# Tuning a minibinder against a VapC toxin

The target is a bacterial VapC family toxin from a type II toxin-antitoxin system. Its binding site is largely helical, combining nonpolar side chains with acidic residues and neighbouring loops.

Target sequence: MSLLLDTHAFAWFFLGTGLPRSVRELIEDYEAEIFVSAISAYEIALKYRLGLWPDAGPLVAEFDILTEQAHFQTLDVCAHHAIRAGLLATVHRDPFDRIIVAQAGAERLRIVSKDRQLGALGAEVVWV

Starting minibinder, 63 residues: SVRTYLIMQESIAKLHIKRSVQRLAKRYGIPEEEADEIHSRLTKAAEAFFARLMEEEARREAQ

This is the structural model for those sequences.
């Protein structure tokens, strides 16, 4: 199964908290193909810089190394992802969520997220 | 912090334990129940190892 982690699911996996056991088991499955967006790297770094996520410093410093060690694939944000995100029919949604949903649609991925409201943007959301 | 680093390394170690056990069990036809038991034992050993490292780091910080 091909899964795109939202920013919080990515961070919680490495920080060892916040994921239900069943969600962690989906990510850890031998046949799972795990993706993380480059926009999540930006979101983590921004929140760390603003003091909104002080524990995220090691995630910022080690983002590439952690994804490589876990064999997760990083998705670049291409222009067509950004255009797709801008054209999503709903309004007043977080730009990070819009990018992640647009990438999931374009790349045919399910999103691992606690936020079931991403489904309103057209995403298939996995959280058990 | 060094503690956060150890937590993240533990998460990665446990991921690789699970995937390696699954991959080898499939390759060698090991029954799922036996593979799950091996996975549980290895995971507990890794948790104990990282708990020891975090305790050692806490002592160093107290100095």
């Amino acid at each position: 199964m091909s899964l795109l982690l939202d920013t919080h699911a990515f961070a919680w996996f490495f920080l060892g908290t916040g994921l239900p056991r069943s969600v962690r088991e989906l990510i850890e499955d031998y046949e799972a193909e795990i993706f993380v967006s480059a926009i999540s790297a930006y979101e983590i770094a921004l929140k760390y810089r603003l003091g909104l996520w002080p524990d995220a410093g090691p995630l910022v410093a080690e983002f590439d190394i952690l994804t490589e060690q876990a064999h997760f694939q990083t998705l670049d944000v291409c222009a067509h992802h950004a255009i797709r995100a801008g054209l999503l029919a709903t309004v007043h949604r977080d730009p990070f969520d819009r990018i992640i949903v647009a990438q999931a649609g374009a790349e045919r991925l399910r999103i691992v997220s606690k936020d079931r409201q991403l489904g309103a943007l057209g995403a298939e959301v996995v959280w058990v | 912090s060094v503690r956060t680093y150890l937590i993240m390394q533990e998460s990665i170690a446990k991921l690789h334990i699970k995937r390696s056990v699954q991959r080898l069990a499939k390759r060698y036809g090991i029954p799922e129940e036996e593979a799950d038991e091996i996975h549980s034992r290895l995971t507990k050993a890794a948790e104990a190892f990282f708990a020891r490292l975090m305790e050692e780091e806490a002592r160093r910080e107290a100095q």

The binder meets this site with its first helix. All structures and outcomes here are computed, and none is confirmed by experiment. Every substitution is in the binder, and each variant is compared with the parent sequence, the best design so far, which changes only when a variant beats it.

## 1. I12M

Q: Does I12M make the binder stick better in the prediction?

A: No, it makes binding much worse. Methionine keeps isoleucine's contacts with target F14, L66 and Q69 and adds A70, but binder Q9, H16 and R19 each lose a hydrogen bond. The longer side chain may shift the helix.

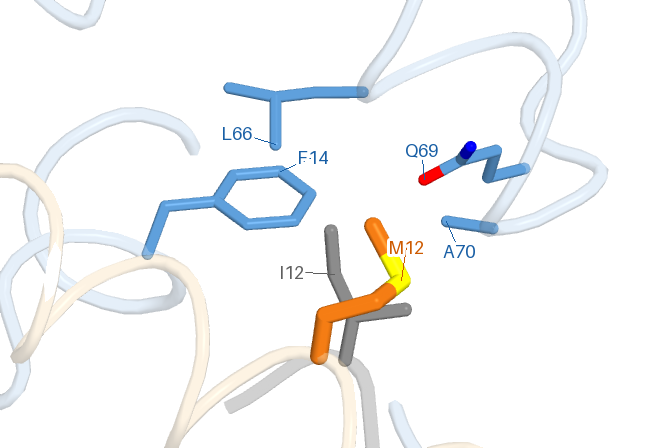
I12M beside target F14, L66, Q69 and A70, with the old side chain gray, the new one orange and target residues blue. Here and below, any dashes link polar atoms that lie close in one sampled model; some don't hold up in repeat predictions, and the text doesn't count them.

## 2. Y5M

Q: Does Y5M improve predicted binding?

A: Yes, and it joins the parent sequence. Tyrosine and methionine both rest against target E62, so the contacts leave the gain unexplained. A slimmer, flexible side chain may simply fit more easily.

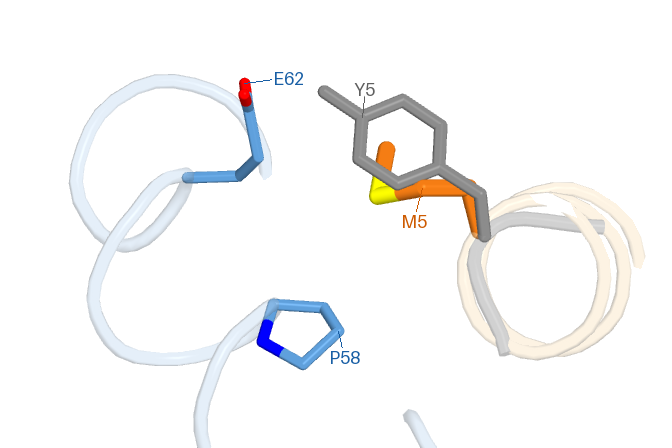
Y5M with target P58 and E62.

## 3. M8W+I12M

Q: Would M8W+I12M be expected to bind any differently from the parent sequence?

A: Yes, far more weakly. The original residues share a nonpolar patch around target F14 and L66, and the variant cannot be placed there reliably. Tryptophan may crowd it, but I12M was already damaging alone.

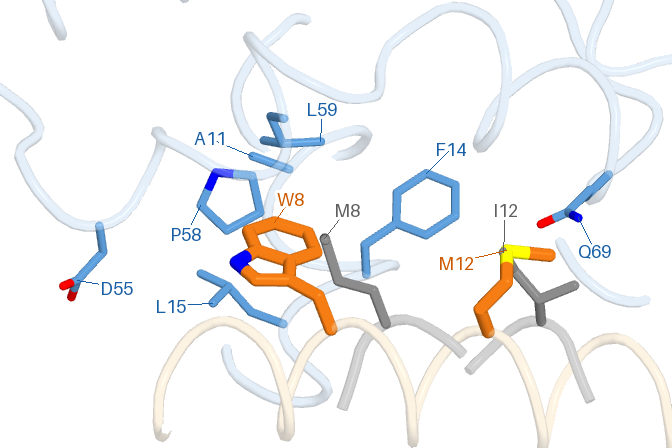
M8W+I12M with target F14, L15, P58, L59 and Q69.

## 4. T4I+Q22Y

Q: What verdict does T4I+Q22Y earn?

A: Favourable; predicted binding goes up, and both substitutions are carried forward. Isoleucine keeps threonine's contact with target P58 and also reaches D55. Tyrosine still lies against target Y30, though without glutamine's hydrogen bond to its backbone, and binder K18 gains a salt bridge to target E28. Extra nonpolar surface may help, but neither substitution can claim the credit alone.

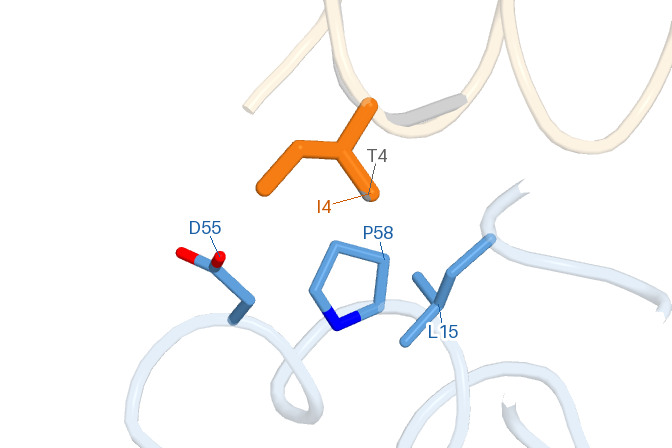
T4I with target L15, D55 and P58.

## 5. I12A+L15F

Q: Is the I12A+L15F variant predicted to bind more strongly?

A: No, it appears far weaker. In the parent sequence, binder I12 sits against target F14, L66, Q69 and A70, and binder L15 against F13, E28 and A70. Shrinking one and enlarging the other leaves no dependable binding arrangement, and either could be responsible.

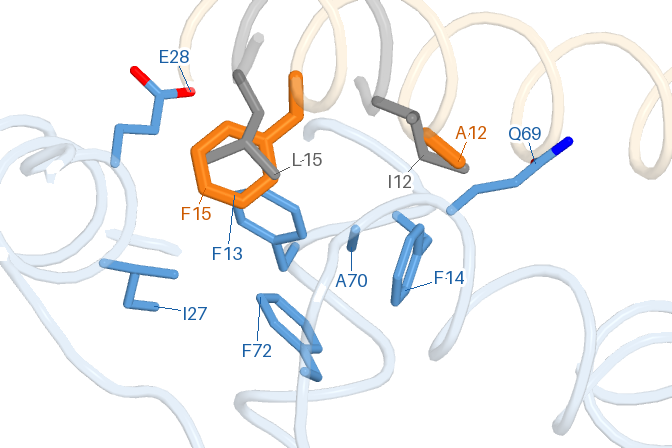
I12A+L15F with target F13, F14, E28, Q69 and A70.

## 6. L15G+K26R

Q: Should we expect L15G+K26R to make the binder stick better?

A: No, predicted binding is much worse, and the binder's position becomes uncertain. Glycine removes the side chain that met target F13, E28 and A70, and tends to loosen helices. That seems a likelier cause than the conservative swap beside target Y30.

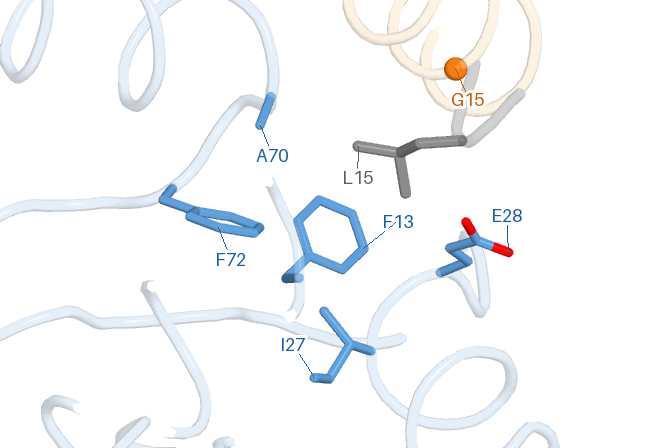
L15G with target F13, E28 and A70.

## 7. L15I

Q: Does L15I improve modelled binding?

A: No, it makes it much worse. Isoleucine still touches target F13 and E28 but misses A70. Binder R19 gains a backbone hydrogen bond there, while binder M5, M8 and Q9 lose contacts. Isoleucine matches leucine in size but branches nearer the backbone, so shape probably matters.

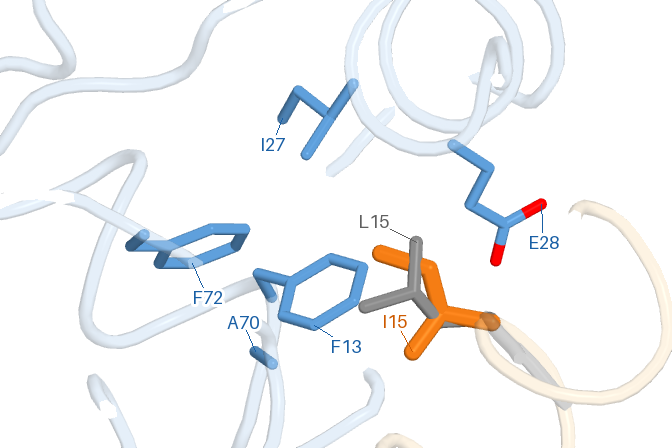
L15I with target F13, E28 and A70.

## 8. S11Q

Q: Would S11Q change predicted binding?

A: No, essentially not, so serine stays. Serine hydrogen-bonds to the backbone of target F13 and F14. Glutamine gives up those bonds but still touches both residues, reaches G16 and hydrogen-bonds to R24, apparently an even trade.

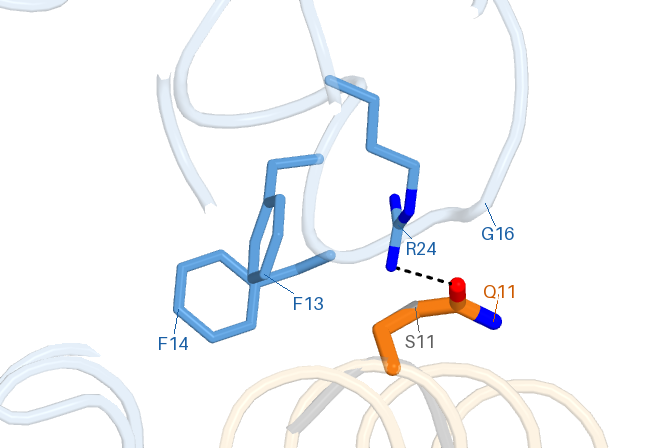
S11Q with target F13, F14, G16 and R24.

## 9. K26R

Q: What is the verdict on K26R?

A: Neutral; computed binding is flat, and lysine stays. Arginine keeps the contact with target Y30 and adds a salt bridge to E31, which may be too exposed to water to count. This points to L15G as the trouble in variant 6.

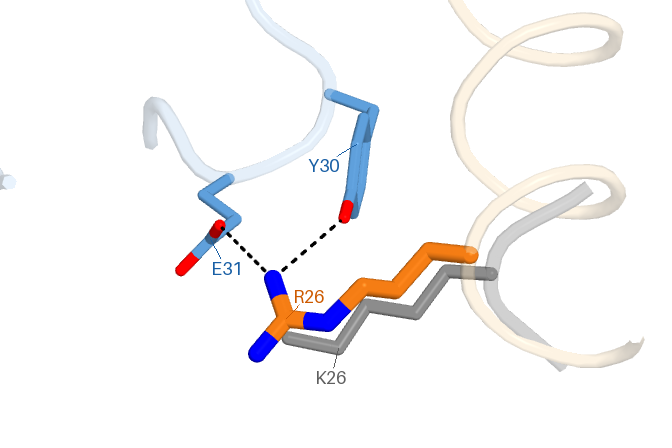
K26R with target Y30 and E31.

## 10. L15V

Q: Is the L15V variant predicted to bind more strongly?

A: No, it appears much weaker, with no trustworthy placement on the target. Valine is shorter than leucine and branches like isoleucine, so it probably cannot span target F13, E28 and A70.

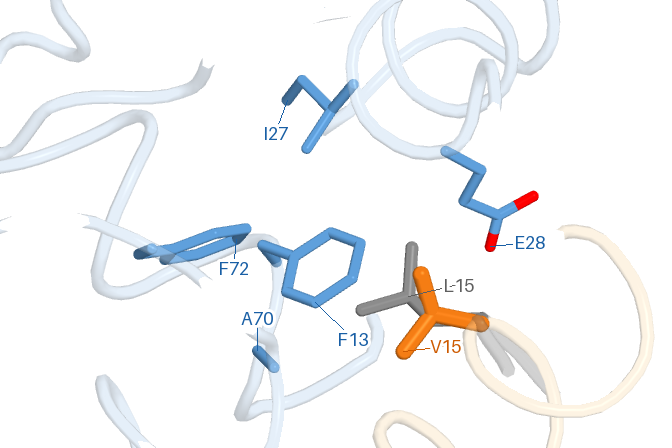
L15V with target F13, E28 and A70.

## 11. I4V+M8Q

Q: Does I4V+M8Q make the modelled binder stick better?

A: No, it makes binding far worse. Valine keeps target P58 but loses D55. Glutamine keeps target F14 and L66 but drops methionine's contacts with target L15, P58 and L59, and binder S11 loses its hold on F14. A polar amide may suit this greasy patch poorly, though the pair leaves the blame unassigned.

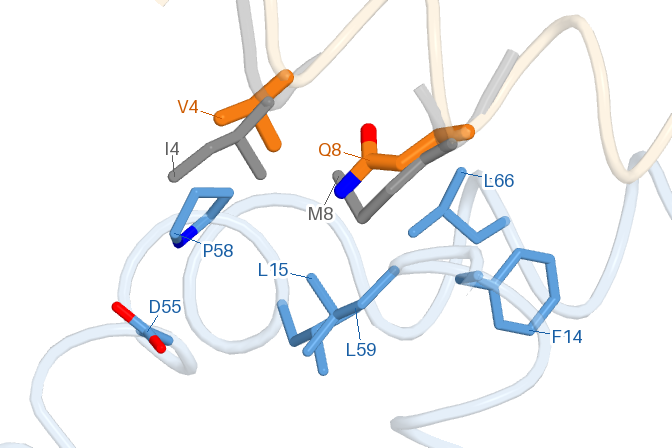
I4V+M8Q with target F14, L15, D55, P58, L59 and L66.

## 12. M8Y

Q: Does M8Y improve predicted binding?

A: No, it makes binding worse. Tyrosine touches the same target residues as methionine: F14, L15, P58, L59 and L66. The contacts do not explain the loss, but a rigid ring with a polar hydroxyl may fit less comfortably.

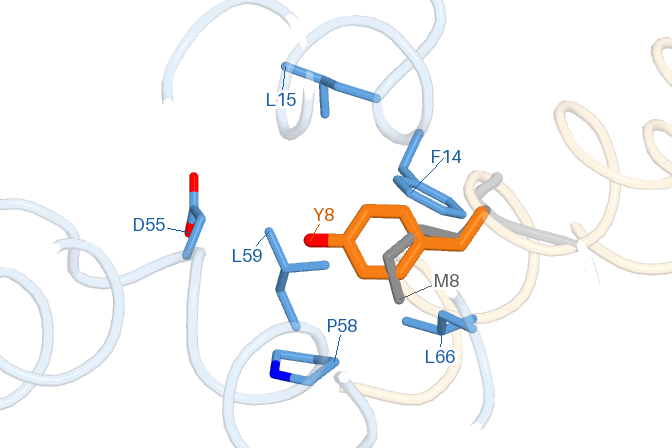
M8Y with target F14, L15, P58, L59 and L66.

## 13. M8A+H16N

Q: Would M8A+H16N be expected to bind any differently?

A: No, essentially no differently, and neither substitution is kept. Alanine retains only target F14, adding a backbone-to-backbone hydrogen bond with it. Asparagine preserves histidine's bond to the target Q69 backbone but loses A70 and H71. Binder L15 reaches target F72, and binder R19 trades a backbone bond from target E28 to A32. The helix may resettle to compensate, so filling methionine's space seems optional, at least in this pairing.

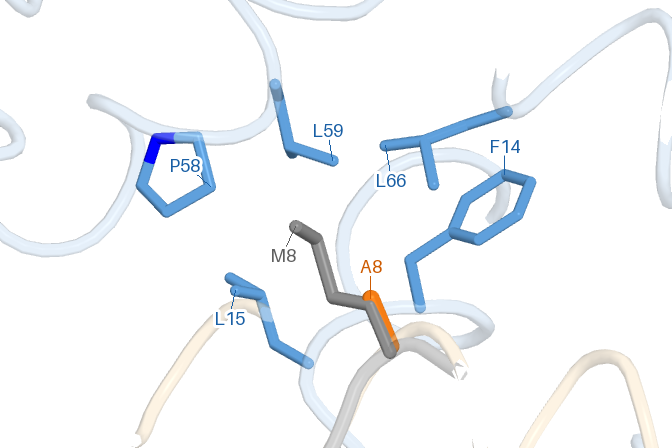
M8A with target F14, L15, P58, L59 and L66.

## 14. M54K

Q: What verdict would you give M54K?

A: Neutral; predicted binding is flat, so methionine stays. This position lies on the binder's second helix, where neither side chain makes lasting contact with the target.

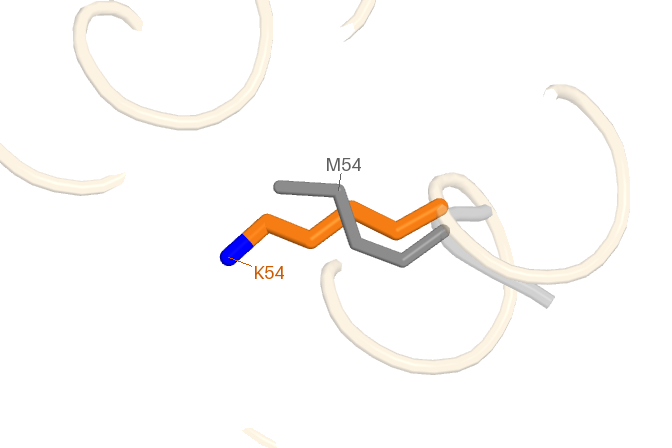
M54K, with no target residue close enough to be drawn.

## 15. L15H

Q: Is the L15H variant predicted to bind more strongly?

A: No, it appears far weaker. Histidine keeps leucine's three partners and adds a hydrogen bond to the target A70 backbone. However, binder S11 trades its bond to target F14 for one to R24, binder I12 loses target L66, and binder K18 loses its salt bridge. The flat, polar ring probably disturbs how the helix sits.

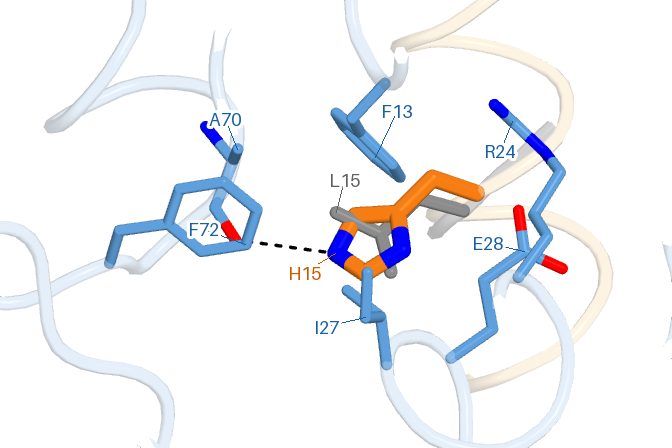
L15H with target F13, R24, E28 and A70.

## 16. M8F+L15N

Q: Should M8F+L15N make the binder stick better?

A: No, predicted binding is much worse, with no reliable docked position. A rigid ring replaces methionine beside target F14, and a polar amide replaces leucine beside target F13. Both resemble earlier harmful changes, and their effects cannot be separated.

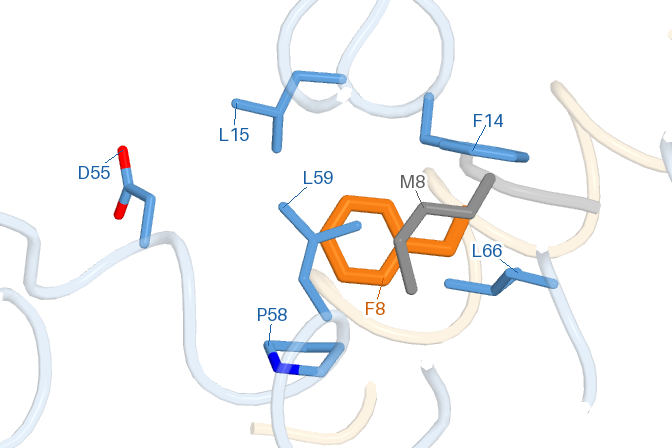
M8F with target F14, L15, P58, L59 and L66.

## 17. M8Q

Q: Does M8Q improve computed binding?

A: No, it makes binding much worse. Glutamine again loses target L15, P58 and L59, while binder I4, M5 and S11 shed contacts. New polar links from binder K18 and K26 do not compensate. M8Q is therefore enough to account for variant 11. Since alanine was tolerated alongside H16N, polarity seems a likelier problem than lost packing alone.

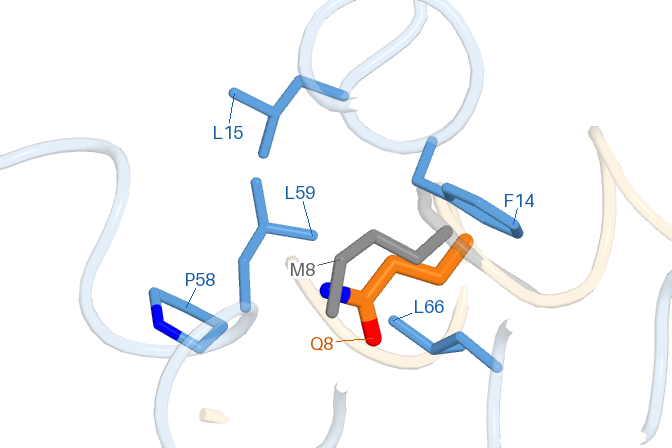
M8Q with target F14, L15, P58, L59 and L66.

## What this target wants

The best design is variant 4, carrying T4I+Y5M+Q22Y. It is predicted to bind far better than the start, with a confidently modelled interface.

Final sequence: SVRIMLIMQESIAKLHIKRSVYRLAKRYGIPEEEADEIHSRLTKAAEAFFARLMEEEARREAQ

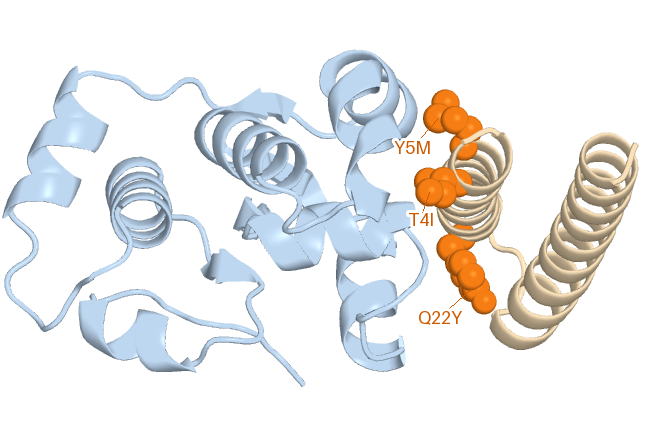
The final complex, with the target pale blue, the binder pale orange and side chains that differ from the start as orange spheres.

The predictions favour a helix anchored by binder M8, I12 and L15 on the nonpolar surface around target F13, F14, L66 and A70. Position 15 prefers leucine, since even isoleucine costs heavily. Position 12 prefers isoleucine to methionine. Position 8 suits methionine and accepts alanine alongside H16N.

The predicted gains lie on either side of this core: methionine at binder position 5, with isoleucine at 4 and tyrosine at 22 as a pair, near target P58 and Y30 respectively. Binder Q9, S11, H16 and R19 supply hydrogen bonds, and K18 pairs with target E28. Binder position 11 also accepts glutamine, and 26 accepts arginine.

The predictions argue against polar or aromatic side chains at binder positions 8 and 15, against shortening 15, and against adding a contact at the expense of the helix's existing fit.